Antibody Fv variants against a Bacteroidota HicA family toxin

The target was a HicA family toxin from a type II toxin-antitoxin system of Bacteroidota. Its site posed a mixed chemical problem: a helix rich in charged and polar side chains lay beside strands and loops bearing aromatic and aliphatic ones. A binder had to cover the nonpolar surface while accommodating polar groups that are costly to take out of water.

Target sequence: MKSSELLKRLQRDGWYIAEQQPGSHFLMCHPTKKAPTPTGCISVTFHGSSEVGKGLASKLLKQAGLK

Starting Fv: VH: QVELVQSGAEVKKPGESLKISCKGSGYNFALHEIGWVRQAPGKGLEWMGEILPVVSLTEYSPSFQGQVTISADKSISTAYLQWSSLKASDTAMYYCARWEIGTRMFDYWGQGTLVTVSS VL: DIALTQPASVSGSPGQSITISCTGTSSDFENLEYVSWYQQHPGKAPKLMIYEVSKRPSGVSNRFSGSKSGNTASLTISGLQAEDEADYYCSSVTGDGIIRVFGGGTKLTVL

Predicted complex (target, then binder):
Amino acid sequence: MKSSELLKRLQRDGWYIAEQQPGSHFLMCHPTKKAPTPTGCISVTFHGSSEVGKGLASKLLKQAGLK
Amino acid sequence: QVELVQSGAEVKKPGESLKISCKGSGYNFALHEIGWVRQAPGKGLEWMGEILPVVSLTEYSPSFQGQVTISADKSISTAYLQWSSLKASDTAMYYCARWEIGTRMFDYWGQGTLVTVSS
Amino acid sequence: DIALTQPASVSGSPGQSITISCTGTSSDFENLEYVSWYQQHPGKAPKLMIYEVSKRPSGVSNRFSGSKSGNTASLTISGLQAEDEADYYCSSVTGDGIIRVFGGGTKLTVL
């Protein structure tokens, strides 16, 4: 799955970028959902069209409640 | 207060290039999507596409894919809509509008840029 | 193919209530869970009136309300006033979250 596809998948469910973090990381939050993380938000890296490893993609989708 | 200010009206001839702008203020411009919406004279609203400036991630309506280029310069909080070769059918009002991801709506709109293409 | 259908025009008298419909298929628009409505006066930019089917942004009169049933969303304007005379557009997003779609627009005339 491309990094851009994962970002758009999360945005489709209503996860928005709340904060740009160091190292091309973006903190994504949801108006009504809380991820099982200390902040309730998901930290996502973006590298354009680069592939995301299947394990990482699955982890992030599970944190968003999409898997 | 969120504000979107667009560049002024344009009168162009077919075949000319054009780049119109939309400057956002009062919010973190880079983190919010900006969409472009076309309204031909006497017609309805048409979504053309959008950009997320912080990562330059674009999405285009199938009807406009390859017809226009959407870009942004986050250092000056400005989004752009660009044609390489205008047609008479490009005559329309063009709005920029901020897309709110969580609620899936256009919450703030620019004042519009009228583009007239005629020989 | 993918469309939101609105009546071309509606009319009402001052003080009456009117309703504008917006019809799309459930498969194309995620059961219309994310419908927004925009008011556009002549020569002006659209203004958001309703989002998420029935929510009003700050500053929008409570005379404006939204609802949905089945494949149809509705905008209702109660206590109709002359200033309500405008074009009204519904909008939603395709089920994949990618394509933003506007309805064809409805011209409201206040008689």
């Amino acid at each position: 799955m491309k990094s851009s596809e994962l970002l758009k998948r999360l945005q489709r469910d209503g996860w928005y970028i709340a904060e740009q973090q160091p190292g091309s990381h973006f903190l994504m939050c949801h108006p009504t959902k809380k991820a099982p993380t200390p902040t309730g938000c998901i930290s996502v890296t973006f590298h354009g069209s680069s592939e995301v490893g299947k394990g990482l993609a699955s982890k992030l989708l599970k944190q968003a409640g999409l898997k | 207060q969120v504000e979107l200010v667009q560049s002024g009206a344009e009168v162009k001839k077919p075949g000319e290039s054009l780049k119109i702008s939309c400057k956002g203020s009062g919010y973190n411009f880079a983190l919010h999507e900006i969409g472009w919406v076309r309204q031909a004279p006497g017609k309805g609203l048409e979504w053309m596409g959008e950009i997320l400036p912080v990562v330059s991630l674009t999405e285009y309506s199938p009807s406009f894919q390859g017809q226009v280029t959407i870009s942004a310069d986050k250092s000056i909080s400005t989004a752009y809509l660009q044609w390489s070769s205008l047609k008479a059918s490009d005559t329309a009002m063009y709005y920029c509008a901020r897309w709110e991801i969580g609620t899936r709506m256009f919450d703030y709109w620019g004042q519009g840029t009228l583009v007239t293409v005629s020989s | 193919d993918i469309a939101l259908t609105q009546p071309a025009s509606v009319s009402g008298s001052p003080g009456q209530s009117i309703t504008i419909s917006c019809t799309g298929t459930s498969s194309d628009f995620e059961n219309l869970e994310y419908v927004s409505w925009y008011q556009q006066h002549p020569g002006k930019a659209p203004k958001l009136m309703i989002y998420e089917v029935s929510k009003r942004p700050s500053g929008v009169s409570n005379r404006f309300s939204g609802s949905k049933s089945g494949n149809t969303a509705s905008l209702t304007i109660s206590g109709l006033q002359a200033e309500d005379e405008a074009d009204y557009y519904c909008s939603s997003v395709t089920g994949d979250g990618i394509i933003r779609v506007f309805g064809g627009g409805t011209k409201l005339t206040v008689l």

All structures and binding effects described here were computed, and none was measured. Binder residues are marked VH or VL, and numbering runs sequentially along each chain instead of following an antibody scheme.

1. VH Val55Gly removed a CDR-H2 side chain that rested against target Phe26 and Phe46. The variant ranked far lower than the starting design and was set aside. It could not be placed reliably on the target, so its contacts were unknown. Glycine probably gave up a close fit to the two rings, and may also have loosened the loop.

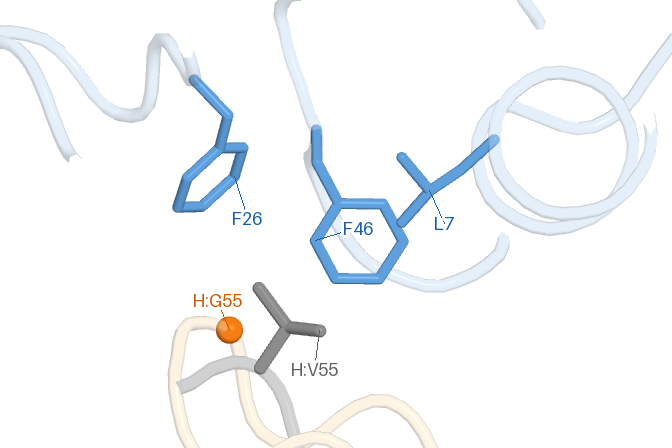
VH Val55Gly with target Leu7, Phe26 and Phe46, showing the old side chain in gray, the new one in orange and target residues in blue. Throughout, dashed lines are the polar contacts of just the one model drawn; the discussion ignores those that don't recur across predictions.

2. VL Asp96Tyr put an aromatic ring in CDR-L3, where the aspartate only grazed target Arg12. Predicted binding was essentially unchanged, and the change was not kept. Tyrosine made equally little contact, which suggested that this position lay at the margin of the interface.

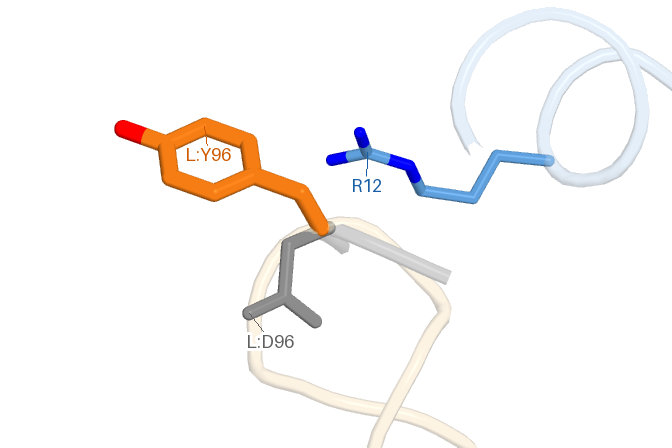
VL Asp96Tyr beside target Arg12.

3. VL Asp96Glu lengthened the same aspartate near target Arg12 while preserving its charge. This variant ranked about level with the starting design, which remained the best design so far. Glutamate still only brushed the arginine, so the extra reach apparently offered no useful charge pairing.

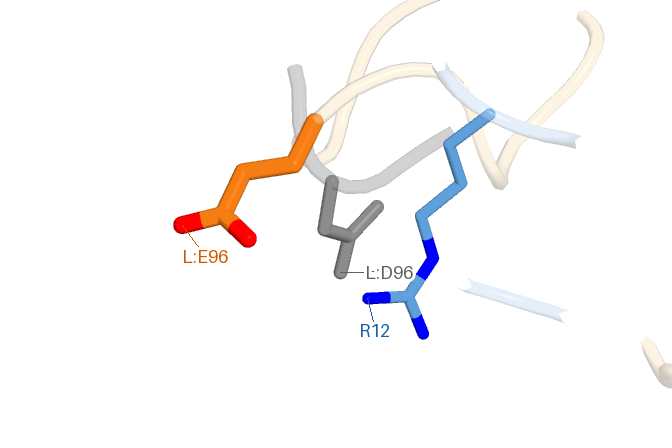
VL Asp96Glu beside target Arg12.

4. VH Ile101Val trimmed one carbon from a CDR-H3 residue lying against target Gln11, Gly14 and Tyr16. The calculation strongly favored it, and it became the best design so far. Valine kept all three partners, while VH Leu31 gained contact with target Glu19 and VH Leu52 with target Ile17. Because Gly14 has no side chain, the binder approached the target backbone here, and the shorter residue may have let neighboring loops settle closer.

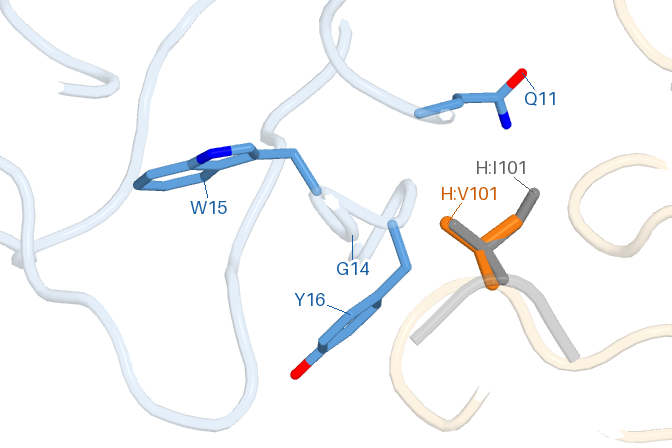
VH Ile101Val with target Gln11, Gly14, Trp15 and Tyr16.

5. VH Val54Ile added a carbon to a CDR-H2 side chain touching target Phe26. The ranking hardly moved relative to the best design so far, and valine was retained. Isoleucine kept Phe26 and also reached target Gln20, so there seemed to be spare room here but little reward for filling it.

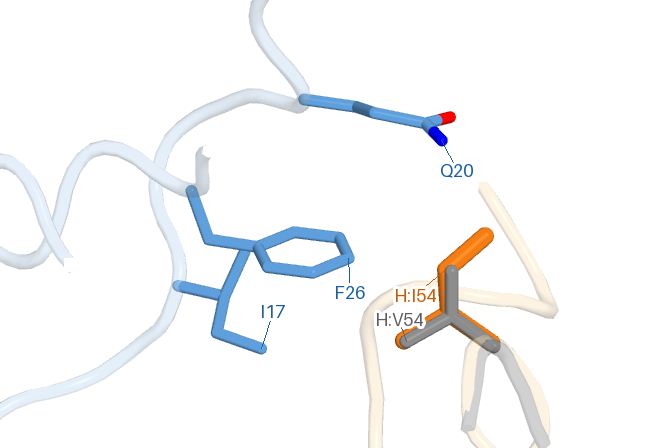
VH Val54Ile with target Ile17, Gln20 and Phe26.

6. VH Val101Ser + VH Arg104Tyr altered two CDR-H3 residues. The valine had contacted target Gln11, Gly14 and Tyr16, and the arginine had hydrogen bonded to the backbone of target Arg12 and Asp13. The pair was a much poorer predicted binder and was dropped. No dependable model of the complex emerged. Lost nonpolar packing and lost backbone bonds were both plausible causes, but their effects could not be separated.

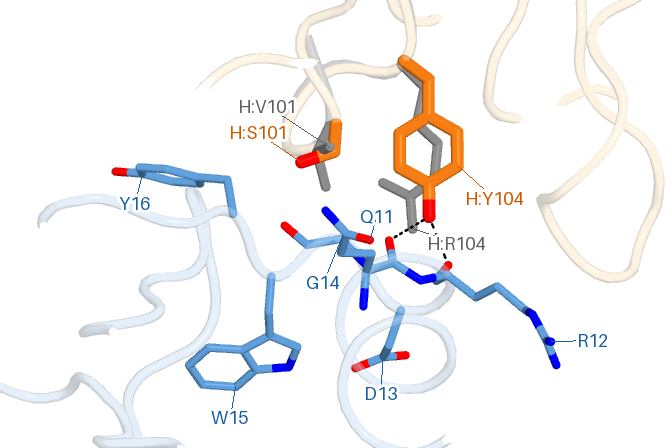
VH Val101Ser + VH Arg104Tyr with target Gln11, Arg12, Asp13, Gly14, Trp15 and Tyr16.

7. VH Glu59Tyr replaced a CDR-H2 carboxylate that formed salt bridges with target Lys8 and Arg12. It was predicted to impair binding, so glutamate stayed. Tyrosine lay against Lys8 and hydrogen bonded to target Gln11. However, the backbone hydrogen bond from VH Thr58 to Lys8 disappeared, as did the contacts of VH Leu52 with target Ile17 and VL Ile98 with Arg12. A bulky neutral ring probably suited this basic face of the helix less well than an acid.

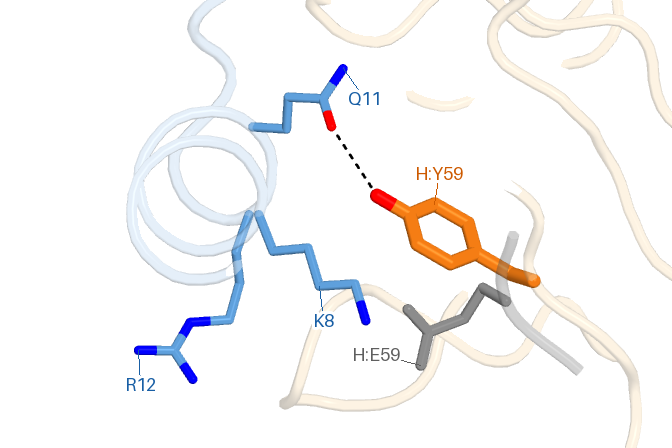
VH Glu59Tyr with target Lys8, Gln11 and Arg12.

8. VH Leu57Ala + VL Gly97Gln shortened a CDR-H2 leucine lying along target Lys8 and added a side chain to a CDR-L3 glycine that scarcely met target Arg12. The variant ranked far lower and was not carried forward. Glutamine packed against Arg12, but alanine hardly reached Lys8, and VH Leu52 lost target Ile17. Uncovering the lysine's hydrocarbon stem may have been costly, although replacing a flexible glycine could also have been responsible.

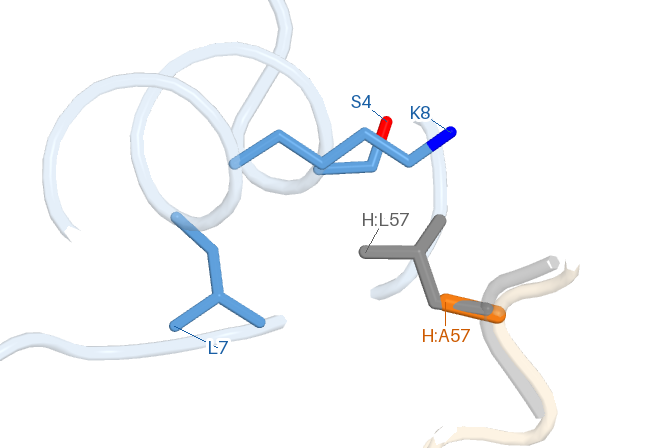
VH Leu57Ala with target Ser4, Leu7 and Lys8.

9. VH Leu31Tyr enlarged a CDR-H1 residue that contacted target Ile17 and Glu19. The calculation strongly disfavored it, and leucine was kept. Tyrosine spread across target Ile17, Ala18, Glu19 and Gln20 and hydrogen bonded to the Gln20 backbone, while VH Leu52 lost Ile17. The richer local contacts did not explain so large a drop, though the ring may have shifted how the Fv sat.

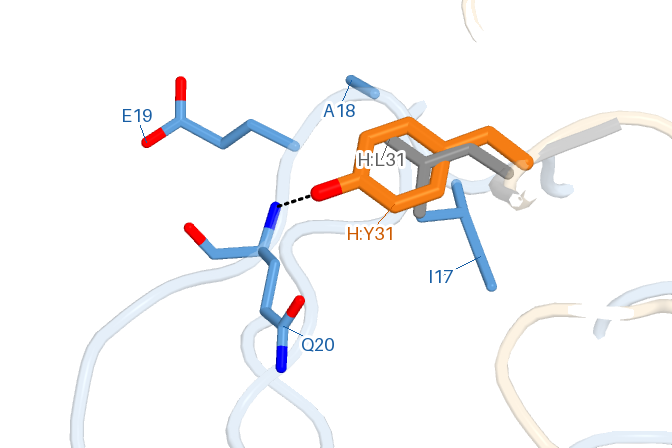
VH Leu31Tyr with target Ile17, Ala18, Glu19 and Gln20.

10. VH Val54Gln introduced an amide where valine touched target Phe26. The variant was predicted to bind about as well as the best design so far and was not adopted. Glutamine retained Phe26 and hydrogen bonded to target Gln20. That bond may merely have replaced bonds to water, consistent with a tolerant, partly exposed position.

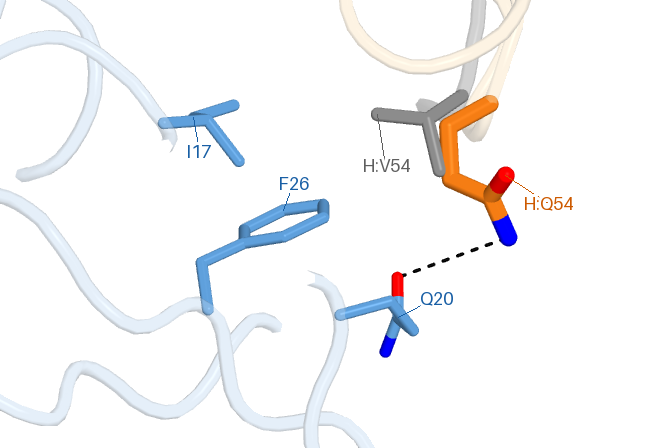
VH Val54Gln with target Ile17, Gln20 and Phe26.

11. VH Thr103Gln + VL Ile98Ser changed a CDR-H3 threonine with no persistent target contact and a CDR-L3 isoleucine resting on target Arg12. The pair was predicted to improve binding, and both changes were carried forward. Glutamine lightly touched target Pro31, and serine still packed against Arg12. VH Glu33 gained a hydrogen bond to target Gln11, while VH Glu59 lost its salt bridge to target Lys8. A small polar residue may have suited the arginine's surroundings, but neither change was tested alone.

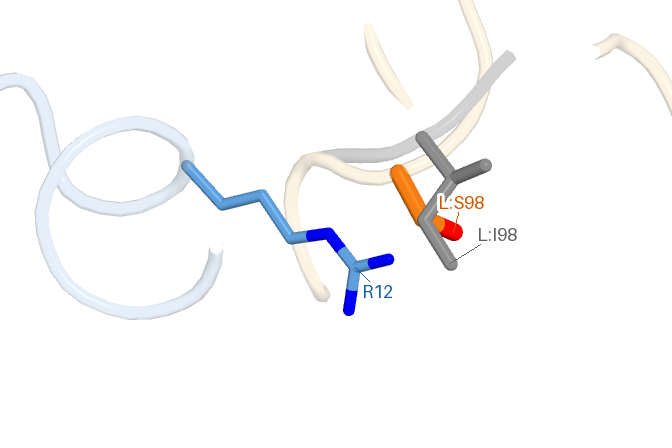
VL Ile98Ser beside target Arg12.

12. VH Val55Phe + VH Arg104Ala enlarged the valine against target Phe26 and Phe46 and removed the arginine that bonded to the backbone of target Asp13. This variant was predicted to bind far worse and was discarded. Its position on the target was too uncertain for contacts to be assigned. Crowding among the rings, loss of the backbone bond, or both could have accounted for the result.

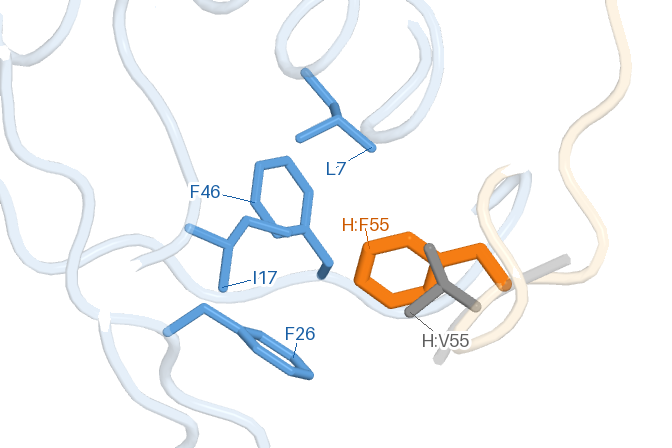
VH Val55Phe with target Leu7, Ile17, Phe26 and Phe46.

13. VH Val101Ile + VH Gly102Ala added a carbon to each of two adjacent CDR-H3 residues. Valine had packed against target Gln11, Gly14 and Tyr16, while glycine had skimmed target Gly14, Tyr16 and Pro31. The variant ranked lower, and neither change was kept. Isoleucine held the same partners and alanine pressed on Tyr16 and Pro31, but VH Glu33 lost its bond to Gln11 and VH Leu52 lost target Ile17. Extra bulk probably held nearby loops away, in line with variant 4, although alanine's own effect was unresolved.

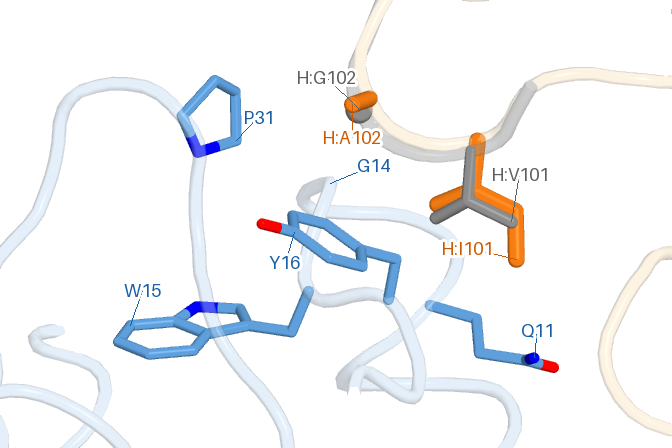
VH Val101Ile + VH Gly102Ala with target Gln11, Gly14, Trp15, Tyr16 and Pro31.

14. VH Val55Tyr placed a phenol ring where valine met target Phe26 and Phe46. It gave a far poorer predicted binder, so valine remained. Tyrosine contacted both rings and target Leu7, and VH Leu31 gained Phe26, so no lost contact accounted for the drop. Taken with the glycine variant, this suggested a nonpolar patch that called for a side chain of about valine's size.

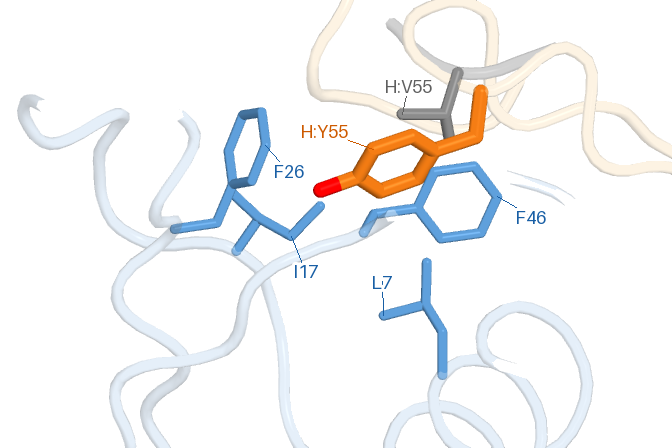
VH Val55Tyr with target Leu7, Ile17, Phe26 and Phe46.

15. VH Glu33Asn exchanged a CDR-H1 acid, hydrogen bonded to target Gln11, for a shorter neutral amide. The variant ranked higher and was kept. Asparagine preserved a bond to Gln11, and VH Glu59 gained packing against target Lys8. The amide probably satisfied the glutamine without the cost of partly burying a charge.

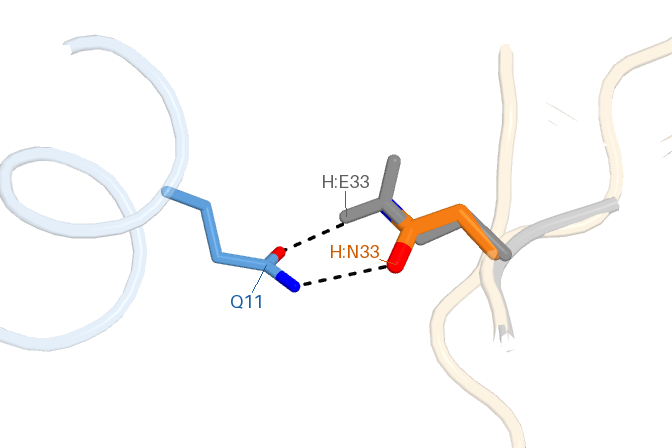
VH Glu33Asn beside target Gln11.

The best design overall was variant 15, carrying VH Glu33Asn + VH Ile101Val + VH Thr103Gln + VL Ile98Ser. It ranked far higher than the starting design, and its interface was predicted with confidence.

Final Fv: VH: QVELVQSGAEVKKPGESLKISCKGSGYNFALHNIGWVRQAPGKGLEWMGEILPVVSLTEYSPSFQGQVTISADKSISTAYLQWSSLKASDTAMYYCARWEVGQRMFDYWGQGTLVTVSS VL: DIALTQPASVSGSPGQSITISCTGTSSDFENLEYVSWYQQHPGKAPKLMIYEVSKRPSGVSNRFSGSKSGNTASLTISGLQAEDEADYYCSSVTGDGSIRVFGGGTKLTVL

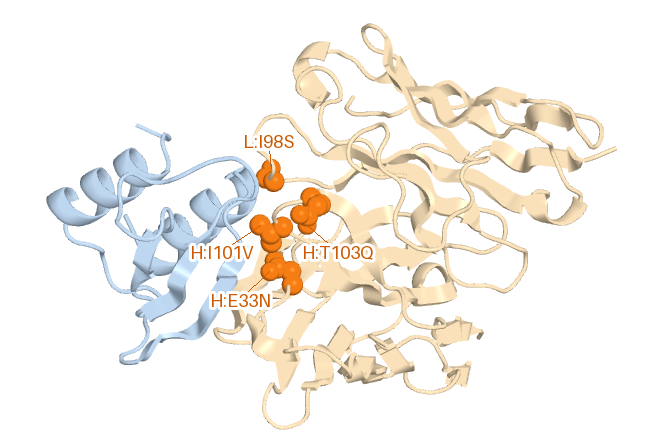
The final complex, with the target in pale blue, the binder in pale orange and side chains that differ from the start as orange spheres.

The predictions favored compact aliphatic side chains at two positions: VH Val55 against target Phe26 and Phe46, and VH Val101 against target Gln11, Gly14 and Tyr16. Around them, VH Leu31 and VH Leu52 covered target Ile17, and VH Leu57 lay along target Ser4, Leu7 and Lys8. The preferred polar partners were a neutral amide at VH position 33 for target Gln11 and an acid at VH position 59 for target Arg12. The VH Thr58 backbone bonded to target Lys8, and VH Arg104 to the backbone of target Asp13. Support for VH Leu57, VH Gln103, VH Arg104 and VL Ser98 came only from paired changes.

VH position 54 and VL position 96 accepted the substitutions tried without predicted benefit. The calculation disfavored glycine at VH position 55, isoleucine at VH position 101, and tyrosine at VH positions 31, 55 and 59. Several lower-ranked variants added local contacts while separating VH Leu52 from target Ile17, so the predictions appeared to favor side chains sized to let all the contacting loops reach the target together.